Nanobody recognition of the Rieske domain of YhfW

The target was the Rieske domain of YhfW, a putative 2Fe-2S iron-sulfur protein from Bacillus subtilis. The binder was a 122-residue nanobody, numbered here sequentially rather than by an antibody scheme. All structures and binding outcomes below were computed, and none was measured.

Target sequence: KPDVQFEDISPGEGKAVTINGRRAGAFRDETGCLHLVDTTCTHLGCEVEWNDSEHTWDCPCHGSRFKPSGEVVEGPAIKPLKQIDLD

Starting nanobody: QVQLQESGGGLVQAGGSLRLSCAASGNIDSDYAMGWYRQAPGKEREFVASIFGNGRTYYADSVKGRFTISRDNAKNTVYLQMNSLKPEDTAVYYCAVRSLYRPYYERGPAYWGQGTQVTVSS

The predicted pose of the binder on its target:
């Protein structure tokens, strides 16, 4: 089960993970729910990295930044990170 | 299909205790979490506590150390033990069931109870 794979992710913590062989990011919110996003930046496809200080997914290529759930905080990206639904 | 029924609310003096119960009808998969939310007059509904199928529990900072969530799987019932109650805990408390993996901002709990009033007098 995916929850066993992610059990070491604490509330408020994001972590790069692999889901079915694909790169992804997992963030555990304060209620214990996991938010799973594709870490492919929606601008030009660089891999975003978790910024533990700002609690954002940051693209190192052109400076796009995304909320833990994938919403755009700062461009040049204009679309949210793709959501991964294991349901 | 899941229906949720809360009970155990009431009036209590500050410093007192209450135990809320939430009975679920229907089949709840191990991939769902059960939890409690509350809504004070004029405020948005807020998270209180959750318990997952693997036994892990999570709490809002405002209730940590005072509230304990537990589950009786045989009875399909979730409990919220509320100790050291404060007037700020006054609210309607809702039981909820939510998917473990649903995106937080797009989907809330899948099922909600009717709510039970908790009033804490000073």
């Amino acid at each position: 089960k995916p929850d066993v794979q992610f059990e070491d992710i604490s509330p408020g913590e994001g972590k790069a993970v692999t889901i079915n062989g694909r790169r992804a990011g997992a963030f555990r919110d304060e209620t214990g729910c996991l938010h799973l996003v594709d870490t492919t930046c929606t601008h030009l496809g660089c891999e975003v990295e978790w910024n533990d200080s700002e609690h954002t997914w940051d693209c190192p290529c052109h400076g796009s930044r995304f909320k833990p759930s994938g919403e755009v905080v700062e461009g040049p990206a204009i679309k949210p990170l793709k959501q991964i639904d294991l349901d | 299909q899941v229906q949720l029924q809360e009970s155990g609310g009431g009036l209590v003096q500050a410093g007192g205790s209450l135990r809320l119960s939430c009975a679920a009808s229907g089949n709840i998969d191990s991939d769902y979490a059960m939890g409690w939310y509350r809504q004070a007059p004029g405020k948005e509904r807020e998270f209180v506590a959750s318990i997952f199928g693997n036994g892990r529990t999570y709490y809002a900072d405002s209730v940590k150390g005072r509230f304990t969530i537990s589950r009786d799987n045989a009875k399909n019932t979730v409990y919220l033990q509320m100790n050291s109650l404060k007037p700020e805990d006054t609210a309607v408390y809702y039981c909820a069931v939510r998917s473990l993996y649903r995106p937080y901002y797009e989907r809330g709990p899948a099922y909600w109870g009717q709510g039970t009033q908790v009033t804490v007098s000073s």

The site centred on the target's Arg28 to His35, where two strands are joined by a turn at Glu30 and Thr31. The starting nanobody covered this turn with CDR2 and framework residue Phe47. Its CDR3 reached toward the target's Ser69 and Gln83, and its CDR1 met the target's Lys1. Each step edited the best design so far, called the reference, and was compared with it.

1. L100R replaced a CDR3 leucine that had no lasting contact with the target. Predicted affinity rose, and the variant became the reference. Arg100 formed a main-chain hydrogen bond with the backbone of the target's Leu34, while the binder's Arg56 gained a hydrogen bond to the backbone of the target's Glu7. Since the bond to Leu34 used no side chain, arginine may have helped by settling the loop against that strand.

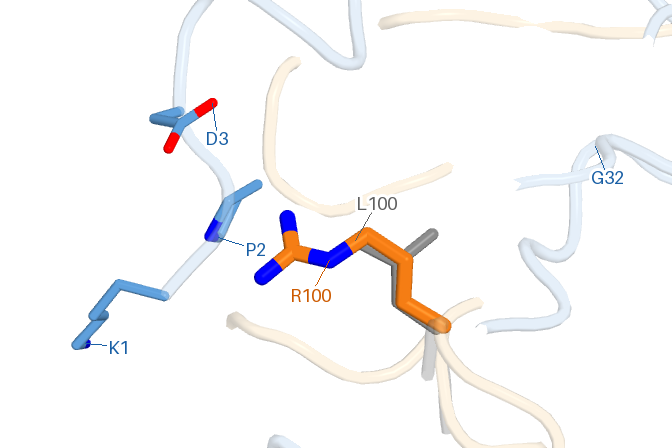
L100R near the target's Lys1, Pro2, Asp3 and Gly32, with the old side chain in gray, the new one in orange and target residues in blue. These views use one predicted model apiece and draw its polar contacts as dashes; the text follows the consensus of the predictions, so the two can differ.

2. Y104P removed a CDR3 ring that now rested against the target's Ser69 and Gln83. The edit was predicted to be harmless but brought no gain, so the reference stood. Pro104 lay against the target's Asp85 instead, perhaps trading one modest contact for another.

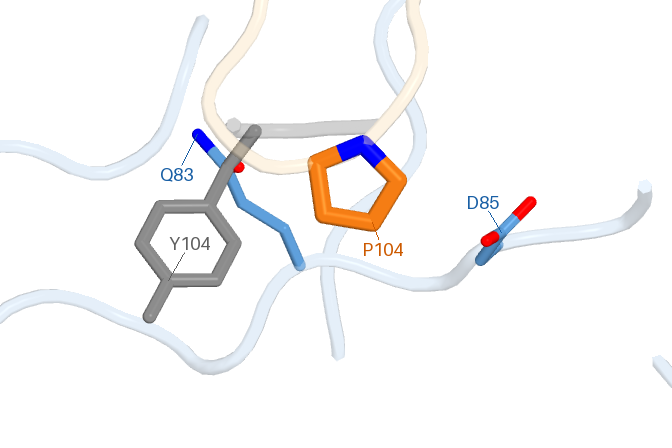
Y104P beside the target's Gln83 and Asp85, with the old binder superimposed on the new pose.

3. F52L/R98Y altered two loops. Phe52 in CDR2 had covered the target's Gly32 and Cys33. Arg98 in CDR3 had formed a salt bridge with the target's Asp29, hydrogen-bonded to Thr31 and leaned on Thr31 and Cys33. The variant was expected to be a far weaker binder and was dropped. It could not be placed reliably on the target, and this step alone could not divide the blame between the edits.

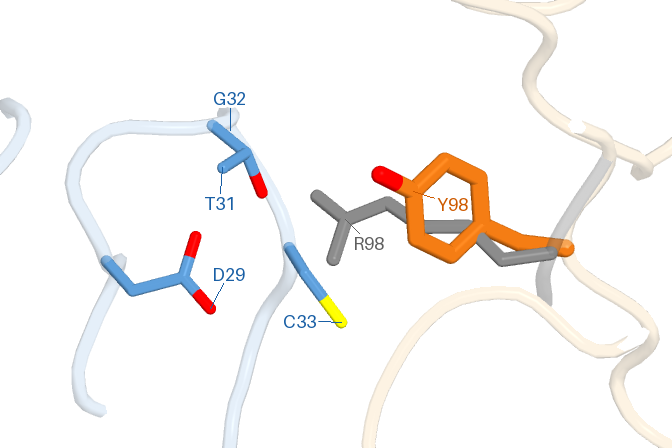
R98Y near the target's Asp29, Thr31, Gly32 and Cys33, with the variant superimposed on the earlier pose.

4. F52L alone exchanged the ring over the target's Gly32 and Cys33 for a branched side chain. Predicted affinity fell, and Phe52 stayed. The binding geometry was again uncertain. Glycine leaves the backbone exposed, and a flat ring probably covered it better than leucine could. The loss was milder than in step 3, suggesting that R98Y had added a cost there.

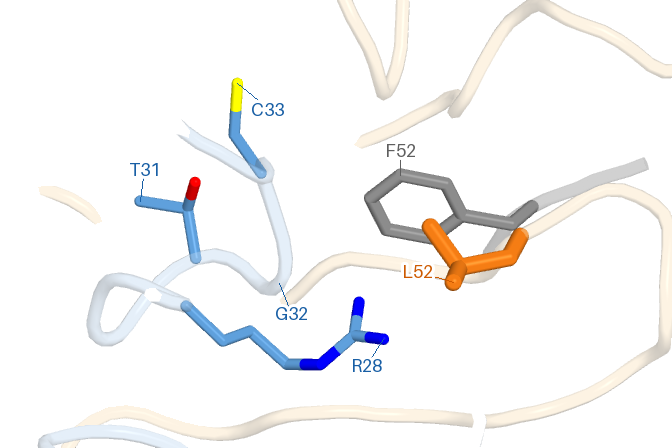
F52L beside the target's Arg28, Thr31, Gly32 and Cys33.

5. S50T added a methyl group to a CDR2 serine that hydrogen-bonded to the backbone of the target's Thr31. The predicted effect was strongly negative, and serine was retained. No dependable arrangement of the complex emerged. Threonine keeps the hydroxyl, so its extra bulk may have crowded the turn or twisted that group out of position.

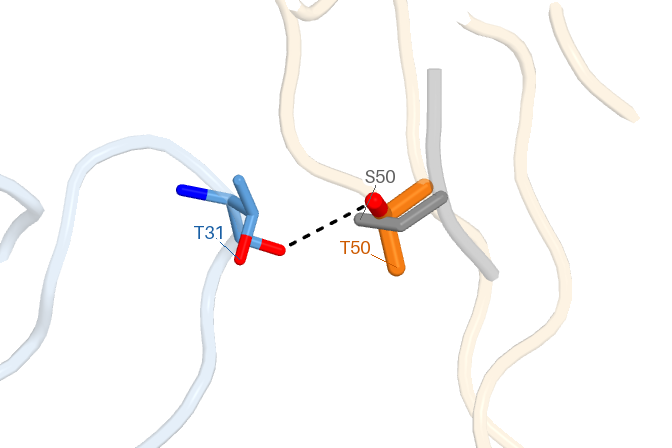
S50T next to the target's Thr31.

6. R98E reversed the charge of the CDR3 residue that engaged the target's Asp29, Thr31 and Cys33. Predicted affinity hardly moved, and the reference kept arginine. Glu98 held only a hydrogen bond to Thr31. The lost salt bridge was apparently worth little, as often happens when water competes for the charges.

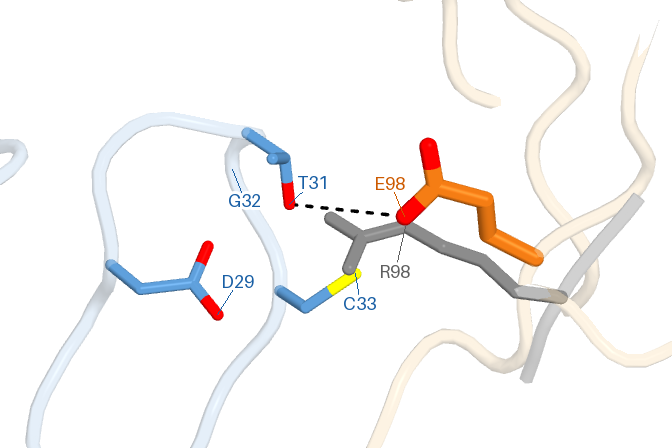
R98E near the target's Asp29, Thr31, Gly32 and Cys33.

7. R100H/Y104W changed the CDR3 residue paired with the backbone of the target's Leu34 and the one lying against Ser69 and Gln83. The variant was predicted to bind about as tightly as the reference and was not adopted. His100 preserved the backbone bond. Trp104 spread over the target's Phe27, His35, Pro68 and Ser69, and its main chain hydrogen-bonded to Gln83. Either the broader contact added little or the loss of arginine offset it.

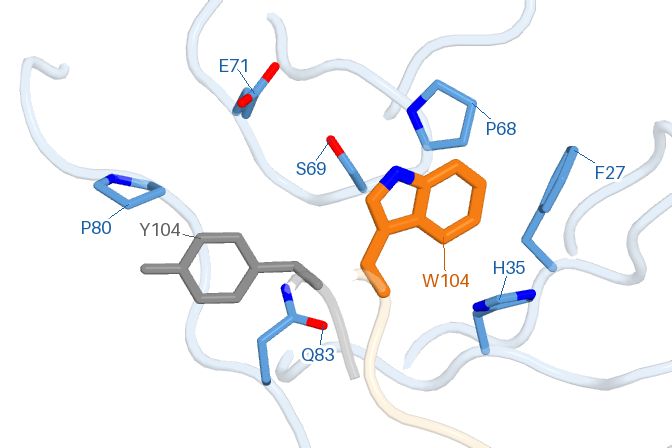
Y104W among the target's Phe27, His35, Pro68, Ser69 and Gln83.

8. R56N shortened a CDR2 side chain that lay along the target's helical Glu7 and hydrogen-bonded to its backbone. The predicted effect was neutral, leaving the reference unchanged. Asn56 made no persistent contact, which suggested that this edge of the interface was dispensable.

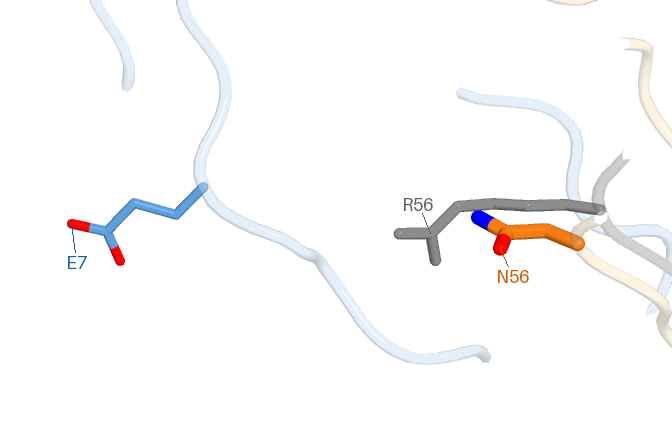
R56N near the target's Glu7.

9. S99G/Y104F removed a CDR3 side chain that grazed the target's Cys33, along with the hydroxyl of the ring against Ser69 and Gln83. Together the edits were predicted to be harmless, though neither was carried forward. Gly99 still grazed Cys33, and Phe104 rested on Ser69. Neither hydroxyl seemed essential in this reference.

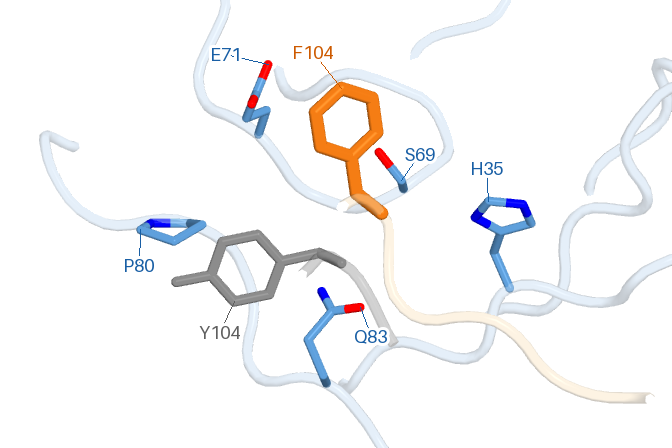
Y104F among the target's His35, Ser69, Glu71, Pro80 and Gln83.

10. Y101F took the hydroxyl from a CDR3 ring seated among the target's Phe6, Leu34, Leu36 and Leu86. The variant was predicted to bind more tightly and became the reference. Phe101 touched the same residues. This patch is hydrophobic, so phenylalanine probably kept the fit while avoiding the cost of stripping water from a polar group.

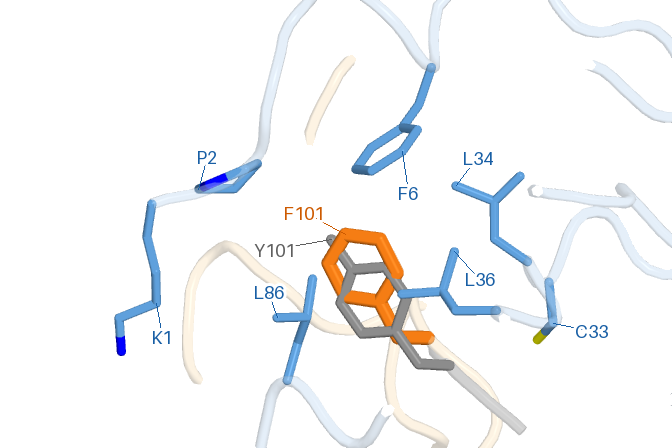
Y101F among the target's Phe6, Leu34, Leu36 and Leu86.

11. D31P/F52Q replaced Asp31 in CDR1, by now without a stable partner, and Phe52 in CDR2, which covered the target's Thr31, Gly32 and Cys33. Predicted affinity fell sharply, and both edits were discarded. The variant had no well-defined position on the target. Losing the ring was a plausible cause, given step 4, although proline might also have distorted CDR1.

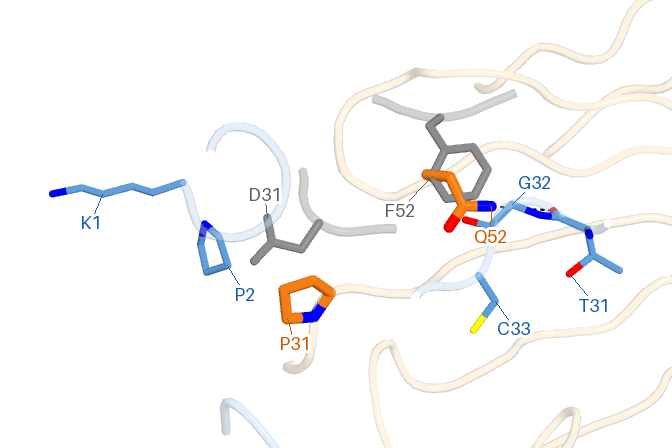
D31P/F52Q with the target's Lys1, Pro2, Thr31, Gly32 and Cys33.

12. D31E/F52K lengthened the same unpaired CDR1 acid and put lysine in place of the ring over the target's Thr31 to Cys33. The pair was predicted to be very harmful, and the reference stood. No contacts could be assigned with confidence. The chemically larger change, F52K, was the likelier cause, since a flexible, charged chain is a poor substitute for a flat face, but it was not tested alone.

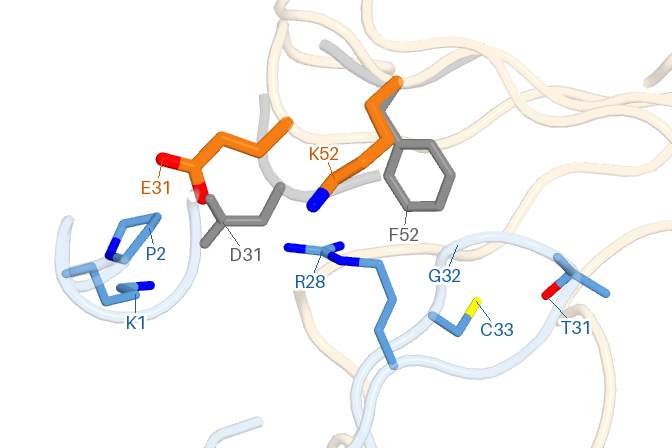
D31E/F52K near the target's Lys1, Pro2, Arg28 and Thr31 to Cys33, with the variant superimposed on the earlier pose.

13. D31R/Y58F reversed the charge of the unpaired CDR1 residue and removed the hydroxyl from a CDR2 ring touching the target's Pro11, Arg28, Thr31 and Gly32. The variant was expected to be a much stronger binder and became the reference. Phe58 kept the same neighbours, while Arg31 came to lie against the target's Asp87. That aspartate also gained a salt bridge with the binder's Arg100 and a contact with Phe101, and the binder's Pro103 met the target's Gln83. Positive charge may have drawn in the acidic end of the target chain, and a less polar ring may have suited position 58, but the contributions were not separated.

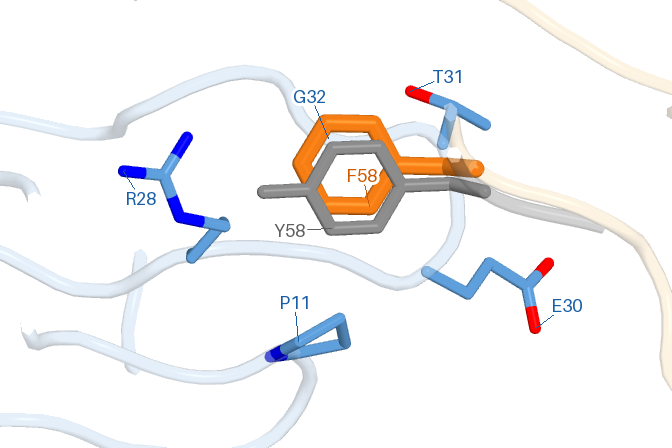
Y58F among the target's Pro11, Arg28, Glu30, Thr31 and Gly32.

14. F52L was applied to the new reference, in which Phe52 still covered the target's Thr31, Gly32 and Cys33. The variant was predicted to bind far more weakly and was set aside. Leu52 only brushed the target's Arg28 and Gly32. The binder's Ser99 gained a hydrogen bond to Asp87 and its Arg102 reached Cys33, but these apparently could not replace the ring's cover of the turn.

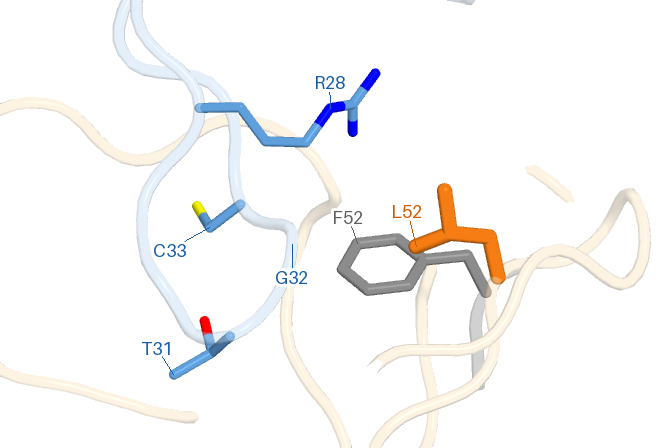
F52L with the target's Arg28, Thr31, Gly32 and Cys33.

15. F58V/P103Y shrank the CDR2 residue against the target's Pro11, Arg28, Thr31 and Gly32, and enlarged the CDR3 residue against Gln83. The predicted effect was strongly negative, so neither edit was kept. Val58 no longer reached Arg28, while Tyr103 touched and hydrogen-bonded to the target's Asp85. The binder's Ser99 gained a bond to Asp87, but its Arg31 left Asp87, its Phe52 left Thr31, and its Arg100 lost a salt bridge with the target's Asp3. Losing either the aromatic ring or proline's rigidity could have loosened the interface.

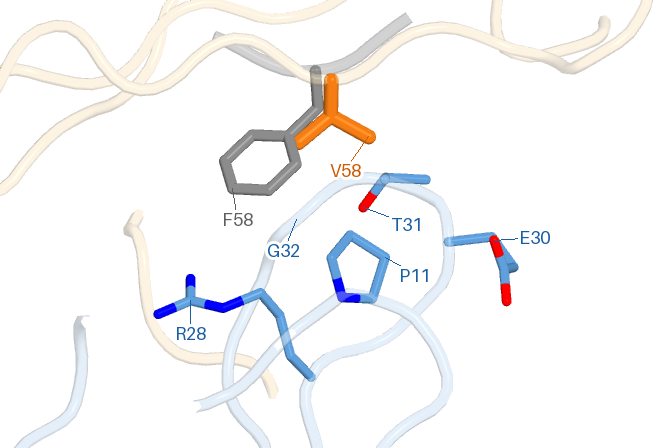
F58V among the target's Pro11, Arg28, Glu30, Thr31 and Gly32.

16. F58N substituted a small amide for the same ring against the target's Pro11, Arg28, Thr31 and Gly32. Predicted affinity dropped steeply, and Phe58 remained. No trustworthy placement was found. Taken with the tyrosine and valine variants, this suggested that the position needed a broad aromatic surface.

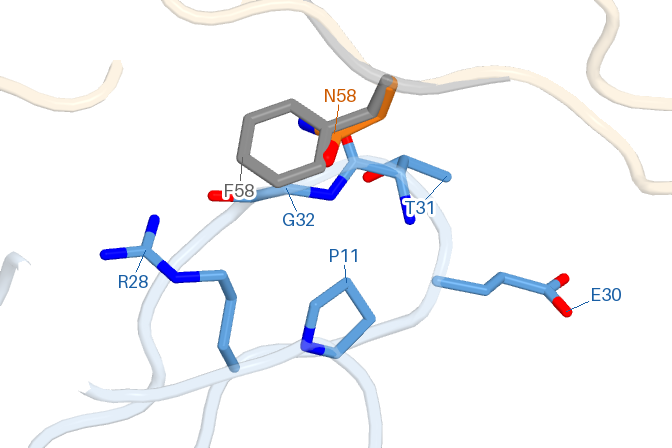
F58N near the target's Pro11, Arg28, Glu30, Thr31 and Gly32, with the variant superimposed on the earlier pose.

17. Y104F removed the hydroxyl from a CDR3 residue that now contacted the target's Ser69, Glu71, Pro80 and Gln83, with a main-chain hydrogen bond to Gln83. The edit was predicted to be harmful and was rejected. Phe104 kept all these contacts, although the binder's Tyr105 lost touch with Gln83. The contacts did not clearly explain the contrast with step 9, where the reference differed and S99G accompanied the edit.

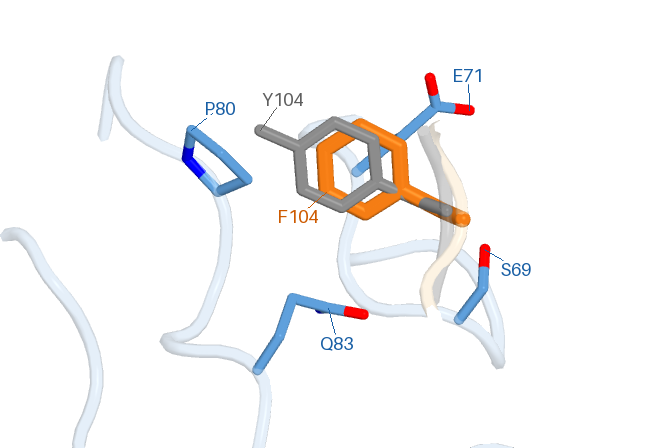
Y104F beside the target's Ser69, Glu71, Pro80 and Gln83.

18. R31Y put a neutral ring in place of the CDR1 arginine lying against the target's Asp87. The variant was expected to be a much weaker binder, and arginine stayed. Tyr31 found no stable partner, and the nanobody shifted. Its Arg100 lost both the salt bridge with the target's Asp3 and the backbone bond with Leu34, and its Phe101 parted from Phe6. Arg31 may therefore have helped hold CDR3 in place, though tyrosine could also have been disruptive in itself.

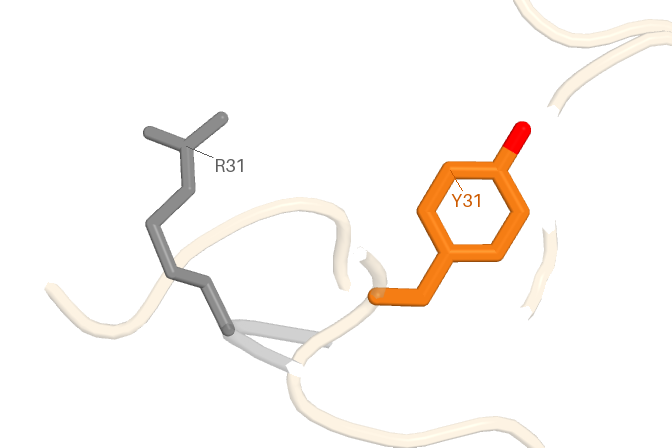
R31Y with the old binder superimposed on the new pose and no target residue near enough to be drawn.

The best design overall came from step 13 and carried D31R/Y58F/L100R/Y101F. It was predicted to bind far more tightly than the starting nanobody, with moderate confidence in the modelled interface.

Final nanobody: QVQLQESGGGLVQAGGSLRLSCAASGNIDSRYAMGWYRQAPGKEREFVASIFGNGRTFYADSVKGRFTISRDNAKNTVYLQMNSLKPEDTAVYYCAVRSRFRPYYERGPAYWGQGTQVTVSS

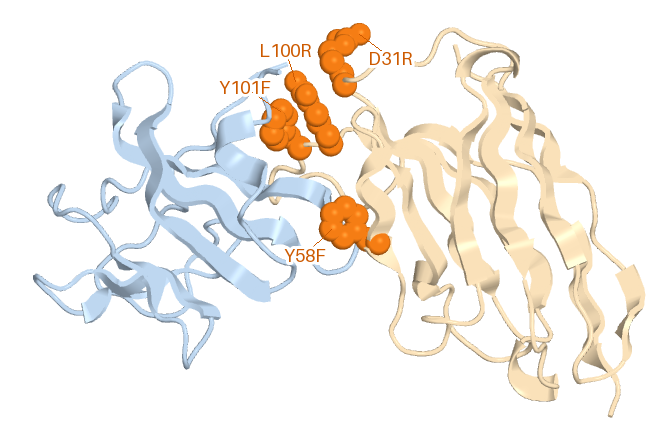
The final complex, with the target in pale blue, the binder in pale orange and side chains that differ from the start as orange spheres.

The predictions favored a close fit of CDR2 around the target's Thr31 and Gly32, with phenylalanines at binder positions 52 and 58 and a small serine at 50 bonding to the target's backbone. In CDR3 they favored a nonpolar ring at 101 for the patch formed by the target's Phe6, Leu34, Leu36 and Leu86, main-chain pairing with Leu34 through positions 100 and 102, and, in the final setting, tyrosine at 104. They also favored arginines at binder positions 31 and 100, both facing the target's Asp87 and the latter also reaching Asp3.

Binder positions 56 and 98 accepted asparagine and glutamate, respectively, with little predicted change, despite the loss of polar contacts. The changes to avoid, on these predictions, were non-aromatic side chains at 52 or 58, branching at 50, a hydroxyl on the ring at 101 and tyrosine in place of arginine at 31.